The binder covers a patch of a STAS-like domain-containing protein from an unclassified Rhodoferax, where helices and strands form a hydrophobic surface edged with charged side chains. It is a nanobody, numbered here sequentially along its chain.

Target: MTTQIALHQYAIGRMLCMRCSAVPIRKTIELAFENEREVIVNFTGVEVTQSFVDELLGALILRDGPEIMQRLILKGCSEQTRGIVKFVAADRAEQFLLATH

Starting nanobody: QVQLQESGGGLVQAGGSLRLSCAASGTTVSDYDMGWYRQAPGKQREWVAGIYDNGNTGYADFVKGRFTISRDNAKNTVFLQMNSLKPEDTAVYYCNRQTLLRNYPAGPWGKGTQVTVSS

Computed backbone of the complex, before any changes:
Amino acid sequence: MTTQIALHQYAIGRMLCMRCSAVPIRKTIELAFENEREVIVNFTGVEVTQSFVDELLGALILRDGPEIMQRLILKGCSEQTRGIVKFVAADRAEQFLLATH
Amino acid sequence: QVQLQESGGGLVQAGGSLRLSCAASGTTVSDYDMGWYRQAPGKQREWVAGIYDNGNTGYADFVKGRFTISRDNAKNTVFLQMNSLKPEDTAVYYCNRQTLLRNYPAGPWGKGTQVTVSS
């Protein structure tokens, strides 16, 4: 069984903008990882900001390394959301690698 | 558990065509971004093409419109149509689930399928 987190359930309107909105969702991901290899994060129906994505996903990458992305299945991403996630993930992966060297 | 089996490789003359297949079990290919990768002897594995969960596709610059990725959801299979093959396309070809960090595909890797393009 794979946990799916539907981001629209956390949105007011169609937006998830703030880091504080991301923190409880990230904690849910972390808890699911205790029991599951993969977690699905469904972006359908919401717009996101770089700050939200960084707290949600960037923090995990910086703490655990970029391989954590292999356990996160991102669905329903618009092209704009894909660009934001790709930028944040690459930036934090680079920071993780520099910090471990 | 996820298993991916590549097939369709072989020996072909330059300018020829091959169609690679990636049959999946333990996962549903339409739920994920899927990608083709290749590795020549002594080289690092490199991304070739991808198909997103929404059906959009992307290609590495070195394919220059020669390759087409597709999927058949009923057969749970991803394909790579390779046309106008060049000797530099010689490699073992692999499929995998993609992440948005291309260097970190979800794994595991299959055995791959050998493509050899003679001049």
């Amino acid at each position: 069984m794979t946990t799916q987190i539907a981001l629209h359930q956390y949105a007011i309107g169609r937006m998830l903008c703030m880091r504080c909105s991301a923190v409880p969702i990230r904690k849910t991901i972390e808890l699911a990882f205790e029991n599951e290899r993969e977690v699905i994060v469904n972006f359908t129906g919401v717009e996101v900001t770089q700050s939200f994505v960084d707290e949600l996903l960037g923090a995990l990458i910086l703490r655990d390394g970029p391989e954590i992305m292999q356990r996160l299945i991102l669905k329903g991403c618009s092209e704009q959301t894909r660009g934001i996630v790709k930028f944040v993930a690459a930036d934090r992966a680079e920071q993780f690698l520099l910090a471990t060297h | 558990q996820v298993q991916l089996q590549e097939s369709g490789g072989g020996l072909v003359q330059a300018g020829g065509s091959l169609r690679l297949s990636c049959a999946a079990s333990g996962t549903t290919v339409s739920d994920y971004d899927m990608g083709w990768y290749r590795q020549a002897p002594g080289k690092q594995r490199e991304w070739v093409a991808g198909i997103y969960d929404n059906g959009n596709t992307g290609y590495a610059d070195f394919v220059k419109g020669r390759f087409t990725i597709s999927r058949d959801n009923a057969k749970n299979t991803v394909f790579l149509q390779m046309n106008s093959l060049k000797p530099e396309d010689t490699a073992v070809y692999y499929c995998n689930r993609q992440t948005l960090l291309r260097n970190y595909p979800a794994g595991p890797w299959g055995k791959g399928t050998q493509v050899t393009v003679s001049s």

All structures and outcomes here are a model's predictions, plausible but unverified by experiment. Each round makes swaps in the parent, the best nanobody so far, and is judged against it.

Problem: Binder Leu101, in CDR3, rests on target Pro66, Met69, Ala89 and Ala90. Tighter or looser binding with phenylalanine in its place?

Solution: Neither, really, says the prediction, so the parent stays. The ring keeps those contacts except Pro66, apparently trading one hydrophobic fit for another.

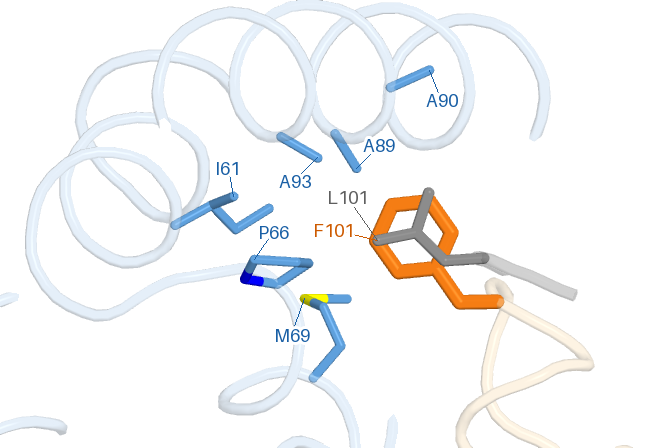
Phenylalanine in place of Leu101 near target Met69 and Ala89, with the old side chain gray, the new orange and target residues blue. Here and below, any dashes link polar atoms that lie close in one sampled model; only those that persist from model to model count as bonds in the text.

Problem: Binder Leu100 touches target Val85. Where does aspartate in its place stand relative to the parent?

Solution: Behind, in predicted binding, and the model cannot place the variant reliably. A charge probably sits poorly against valine's hydrocarbon.

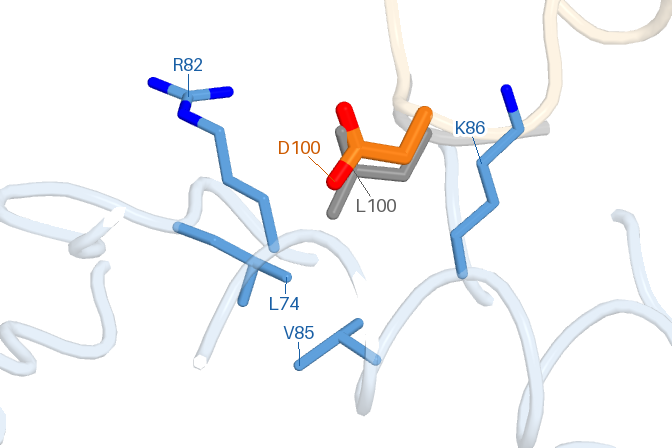
Aspartate in place of Leu100, near target Val85.

Problem: Binder Tyr104 lies on target Pro66, Glu67 and Gln70, Pro105 hydrogen-bonds to Gln70 through backbone, and Ala106 grazes Arg37 and Gln70. Are phenylalanine, arginine and isoleucine in their respective places bad news?

Solution: Yes, predicted binding suffers. With no dependable structure, blame cannot be assigned.

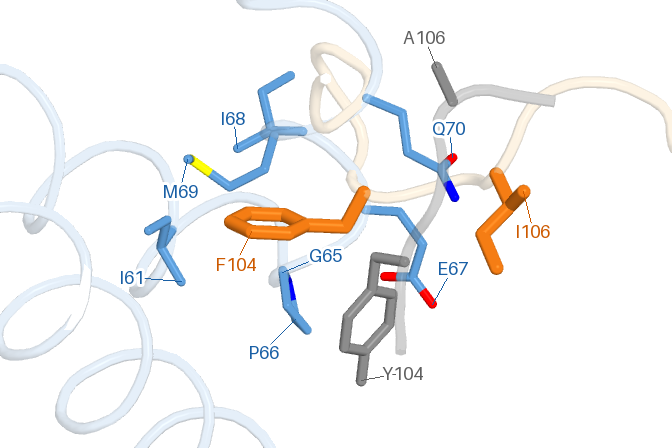
Phenylalanine 104 and isoleucine 106, near target Pro66 and Gln70.

Problem: Binder Asp33, in CDR1, forms a salt bridge with target Arg82. Tighter or looser with proline in its place, phenylalanine in place of Leu101 and aspartate in place of Pro105?

Solution: Looser, the model predicts, and the pose is uncertain. Phenylalanine alone is neutral, so suspicion falls on the other swaps, one of which removes Arg82's charged partner.

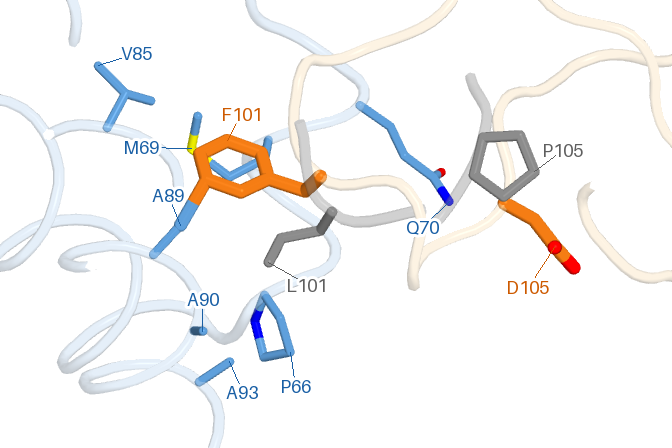
Phenylalanine 101 and aspartate 105, near target Met69 and Gln70.

Problem: Binder Tyr32 leans on target Ile73, and Thr99 on target Met69. Where do arginine in place of Tyr32, serine in place of Thr99 and leucine in place of Pro105 leave the design?

Solution: Behind the parent in predicted binding, without a trustworthy pose. Losing the ring against Ile73 is one possible cause.

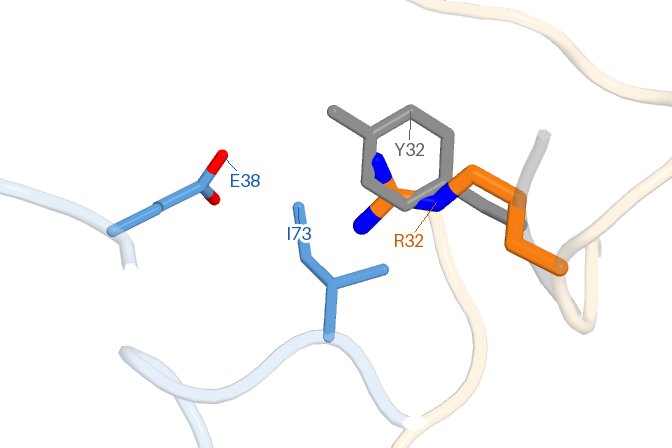
Arginine in place of Tyr32, near target Glu38 and Ile73.

Problem: Honestly, is glutamate in place of Asp33, the partner of target Arg82, bad news?

Solution: Yes, computed binding falls and no clear pose emerges. The charge is unchanged, so the extra carbon may be a poor fit.

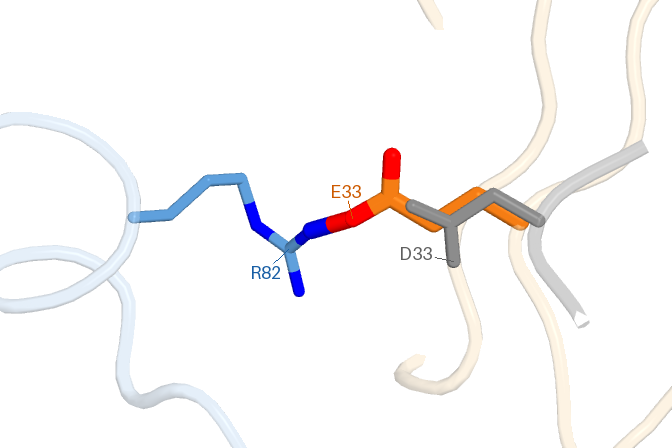
Glutamate in place of Asp33, near target Arg82.

Problem: Binder Tyr52, in CDR2, lies against target Arg82. Tighter or looser with tryptophan in its place, glutamate in place of Asp33 and histidine in place of Tyr104?

Solution: Predicted looser, with the placement unresolved. Glutamate 33 hurts by itself, so this says little about the new rings.

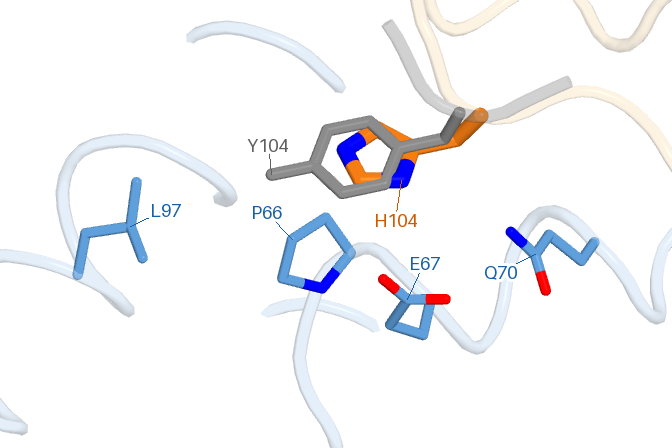
Histidine in place of Tyr104, near target Pro66, Glu67 and Gln70.

Problem: Binder Gln98 has no lasting target contact, Thr99 touches target Met69, and Ala106 hardly reaches the surface. Where do glutamate, serine and leucine in their respective places stand?

Solution: Ahead in predicted binding, and all three carry forward. Leu106 settles on target Pro66, Glu67 and Gln70, Ser99 only brushes Met69, and Glu98 stays uninvolved. Binder Tyr32 and Arg97 gain hydrogen bonds to target Glu38 and the Gln70 backbone, while binder Asp31 and Asp33 lose their salt bridges. Leucine's greater reach may help, though no variant isolates it.

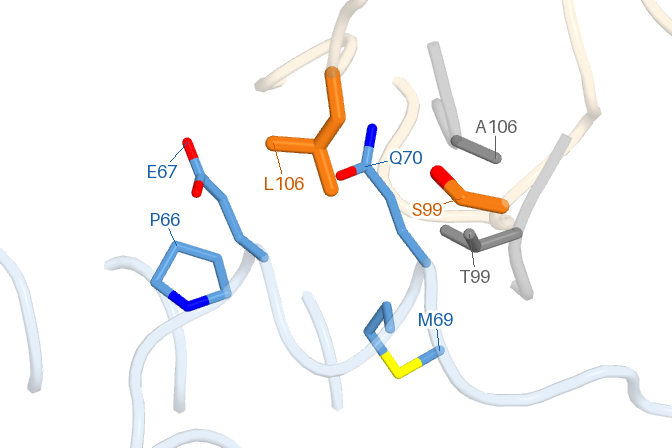
Leucine 106 and serine 99, near target Pro66, Glu67, Met69 and Gln70.

Problem: In this parent, binder Tyr104 rests on target Leu97. Is glutamate in its place bad news?

Solution: No, predicted binding rises greatly, and this becomes the parent. Glu104 merely skims target Gln70, but the nanobody shifts. Binder Asp31 and Asp33 regain salt bridges to target Lys75 and Arg82, and binder Arg102 escapes the like charge of target Lys86. The benefit seems to come from reseating the whole interface.

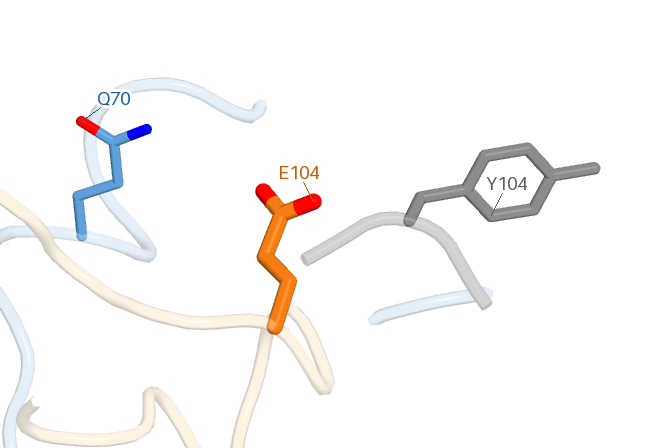
Glutamate in place of Tyr104, near target Gln70.

Problem: Binder Arg97 pairs with target Glu38, Leu100 touches target Leu74, Arg82, Val85 and Lys86, and Leu106 touches target Gln70 and Ile73. Tighter or looser with leucine in place of Arg97, phenylalanine in place of Leu100 and isoleucine in place of Leu106?

Solution: Far looser, by prediction, with no reliable pose. Leucine cannot form the salt bridge, and the ring may crowd its site.

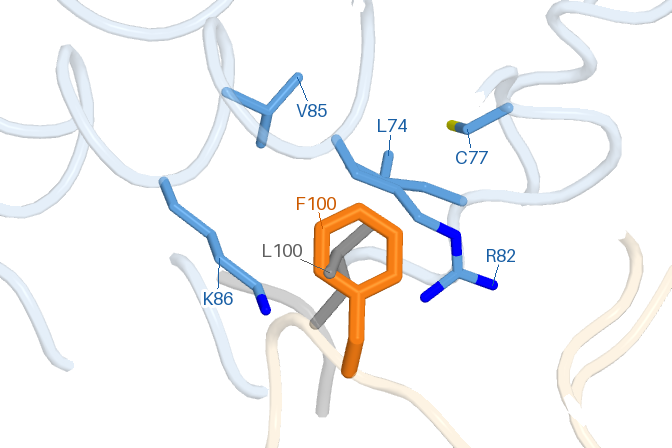
Phenylalanine in place of Leu100, near target Leu74, Arg82 and Val85.

Problem: Binder Asp31 touches target Ile40 and pairs with Lys75, Asp33 pairs with target Arg82, and Arg102 lies on target Met69 and Gln70. Where do valine, glutamine and threonine in their respective places stand?

Solution: Far behind in predicted binding, with the structure in doubt. Neutralizing two acids that face positive residues is a plausible contributor.

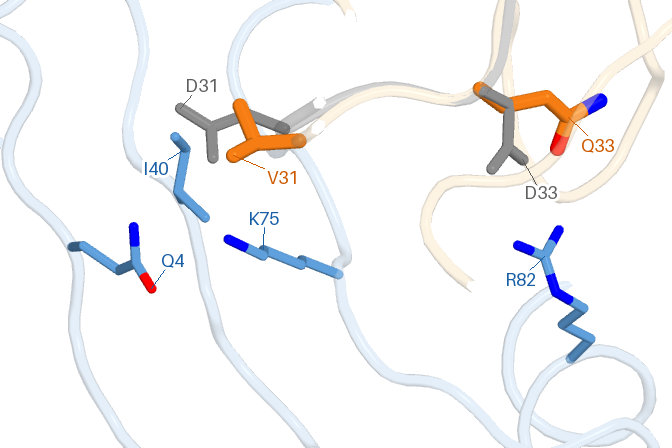
Valine 31 and glutamine 33, near target Lys75 and Arg82.

Problem: Binder Arg97, Leu100 and Arg102 meet target Glu38, Leu74 and Met69, respectively. Are lysine, valine and tryptophan in their places bad news?

Solution: Yes, modelled binding drops sharply. No convincing pose shows whether the shorter positive side chain, the smaller hydrophobe or the bulky ring is responsible.

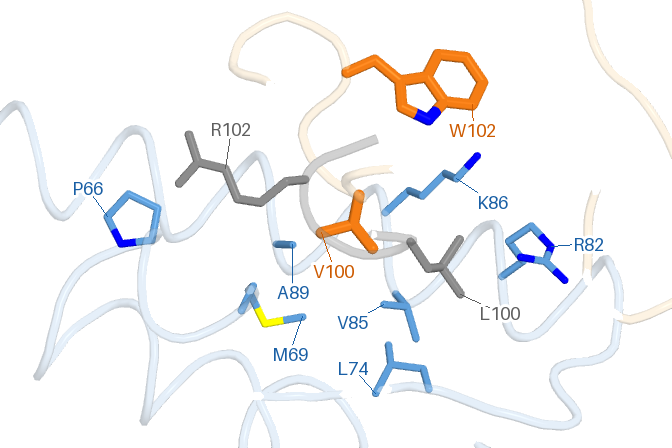
Valine 100 and tryptophan 102, near target Met69, Leu74 and Val85.

Problem: Tighter or looser with aspartate in place of Tyr52, which lies against target Arg82?

Solution: Looser, the model says. Asp52 still touches Arg82 but sits close to target Glu79. Repulsion between the acids probably outweighs a new hydrogen bond from binder Asn54 to the target's Cys77 backbone.

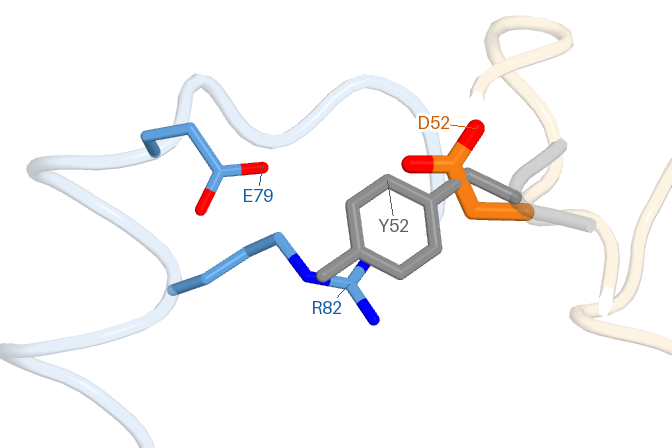
Aspartate in place of Tyr52, near target Glu79 and Arg82.

Problem: Binder Asp53 pairs with target Arg82 and hydrogen-bonds to the Gly76 backbone, while Leu100 and Leu101 both touch target Leu74 and Val85. Where does glutamate in place of Asp53, with methionine in place of both leucines, stand?

Solution: Far behind in computed binding, and without a settled pose. All three side chains become longer and more flexible, which may spoil a close fit.

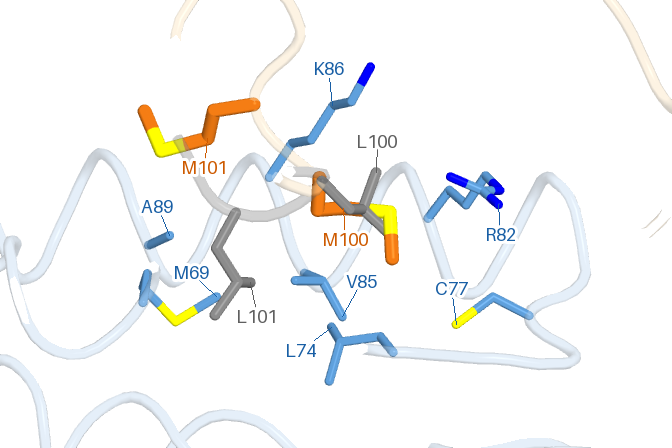
Methionines 100 and 101, near target Met69, Leu74 and Val85.

Problem: Binder Leu101 now touches target Met69, Leu72, Leu74, Val85 and Ala89. Is phenylalanine in its place bad news?

Solution: No, predicted binding rises, and the swap is kept. The ring holds those contacts and also reaches target Leu57 and Ile61, while binder Asn103 gains a hydrogen bond to target Lys86. This swap is neutral in the first round, so the shifted pose probably lets the ring fill a deeper pocket.

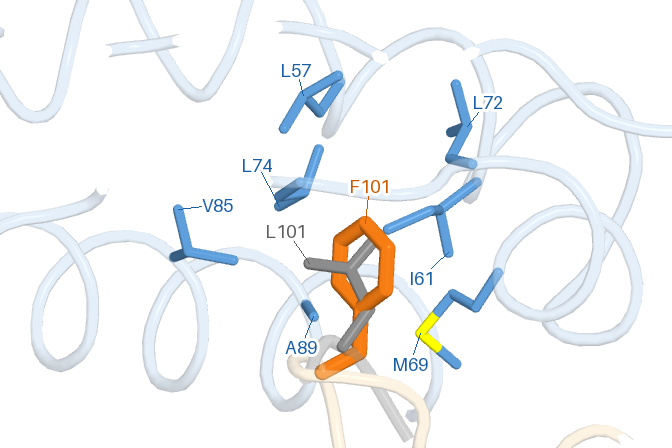
Phenylalanine in place of Leu101, near target Leu57, Ile61 and Leu74.

Problem: Binder Val29 and Gly58 make no persistent target contact, while Leu100 touches target Leu74, Cys77, Arg82 and Val85. Tighter or looser with isoleucine, lysine and valine in their respective places?

Solution: Predicted tighter, making a new parent. Val100 keeps Leu74, Arg82 and a backbone hydrogen bond to target Lys86 but gives up Cys77 and Val85. Ile29 and Lys58 stay off the target, and the contacts do not explain the gain.

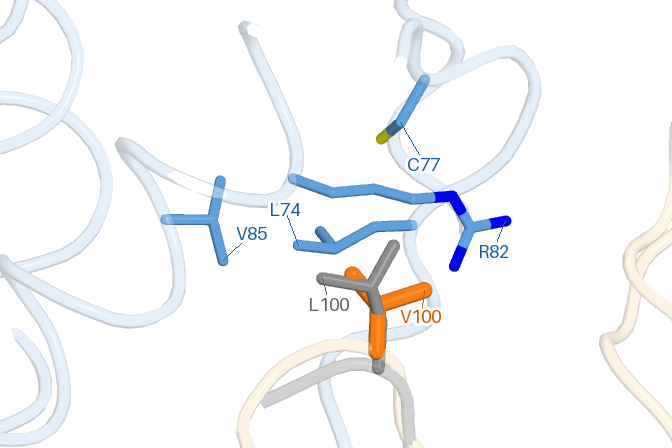
Valine in place of Leu100, near target Leu74 and Arg82.

Problem: Binder Tyr52 touches target Arg82, Phe101 fills the hydrophobic pocket, and Asn103 bonds to target Lys86. Where do aspartate, asparagine and serine in their respective places stand?

Solution: Far behind in predicted binding. The pose shifts, Asn101 touches only target Lys86, and Ser103 loses contact. Asp52 pairs with Arg82 but again crowds target Glu79. Emptying the pocket likely adds to the harm aspartate does alone.

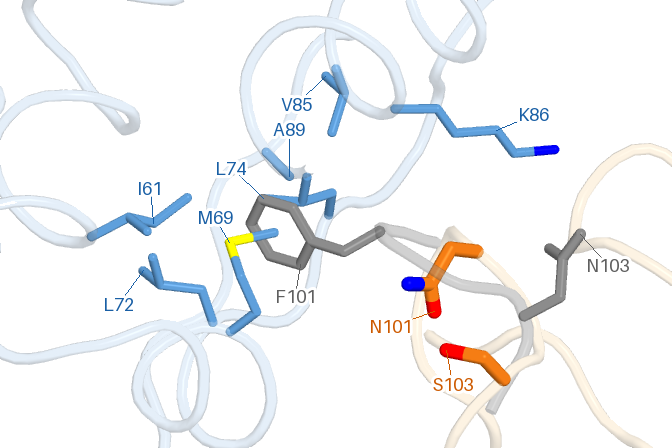
Asparagine 101 and serine 103, near target Leu74, Val85 and Lys86.

Problem: Binder Arg102 lies on target Met69. Is isoleucine in its place bad news?

Solution: Yes, predicted binding falls steeply. Ile102 makes no steady contact, binder Val100 loses target Arg82 and Lys86, and binder Phe101 loses target Leu57. Arginine may therefore help hold the neighboring loop in position.

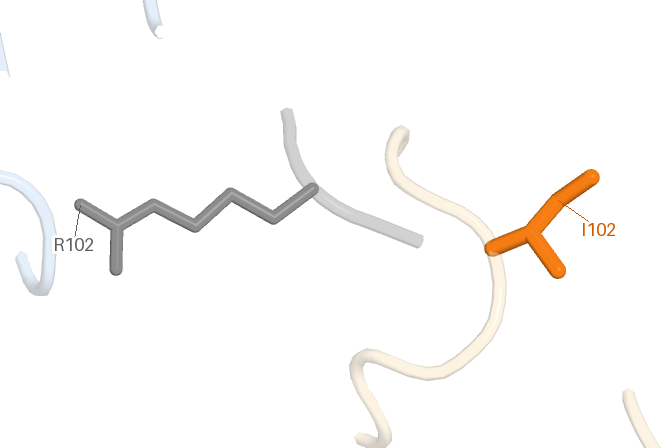
Isoleucine in place of Arg102, with no target residue close enough to draw.

The best design comes from round sixteen and carries Ile29, Lys58, Glu98, Ser99, Val100, Phe101, Glu104 and Leu106. Its interface is modelled with confidence, and its predicted binding is far better than the start's.

Final nanobody: QVQLQESGGGLVQAGGSLRLSCAASGTTISDYDMGWYRQAPGKQREWVAGIYDNGNTKYADFVKGRFTISRDNAKNTVFLQMNSLKPEDTAVYYCNRESVFRNEPLGPWGKGTQVTVSS

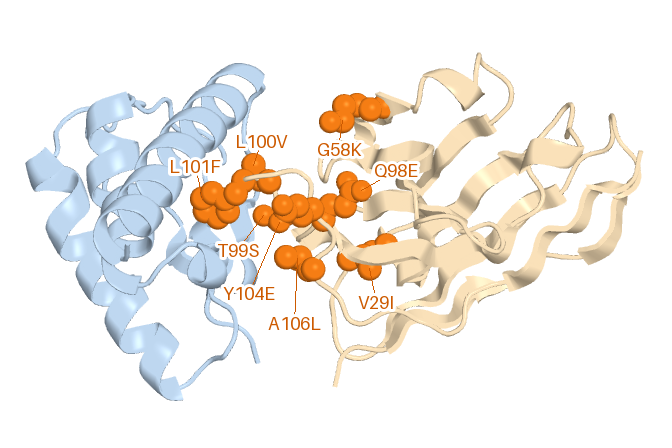
The final complex, target pale blue and binder pale orange, with side chains changed from the start as orange spheres.

The predictions favor a hydrophobic center with matched charges around it. Binder position 101 suits phenylalanine once it can reach target Leu57 and Ile61, with valine or leucine at 100 against target Leu74. Binder Asp31 pairs with target Lys75, Asp33 and Asp53 with target Arg82, and Arg97 with target Glu38. Binder Tyr32, Tyr52, Asn103 and Leu106 add contacts to target Ile73, Arg82, Lys86 and Gln70, respectively. Arginine at 102 and glutamate at 104 are favored, apparently for how they seat the nanobody.

The model disfavors aspartate at 100 or beside target Glu79 at 52, a longer acid at 33, isoleucine at 102 and, less certainly, a small polar side chain at 101.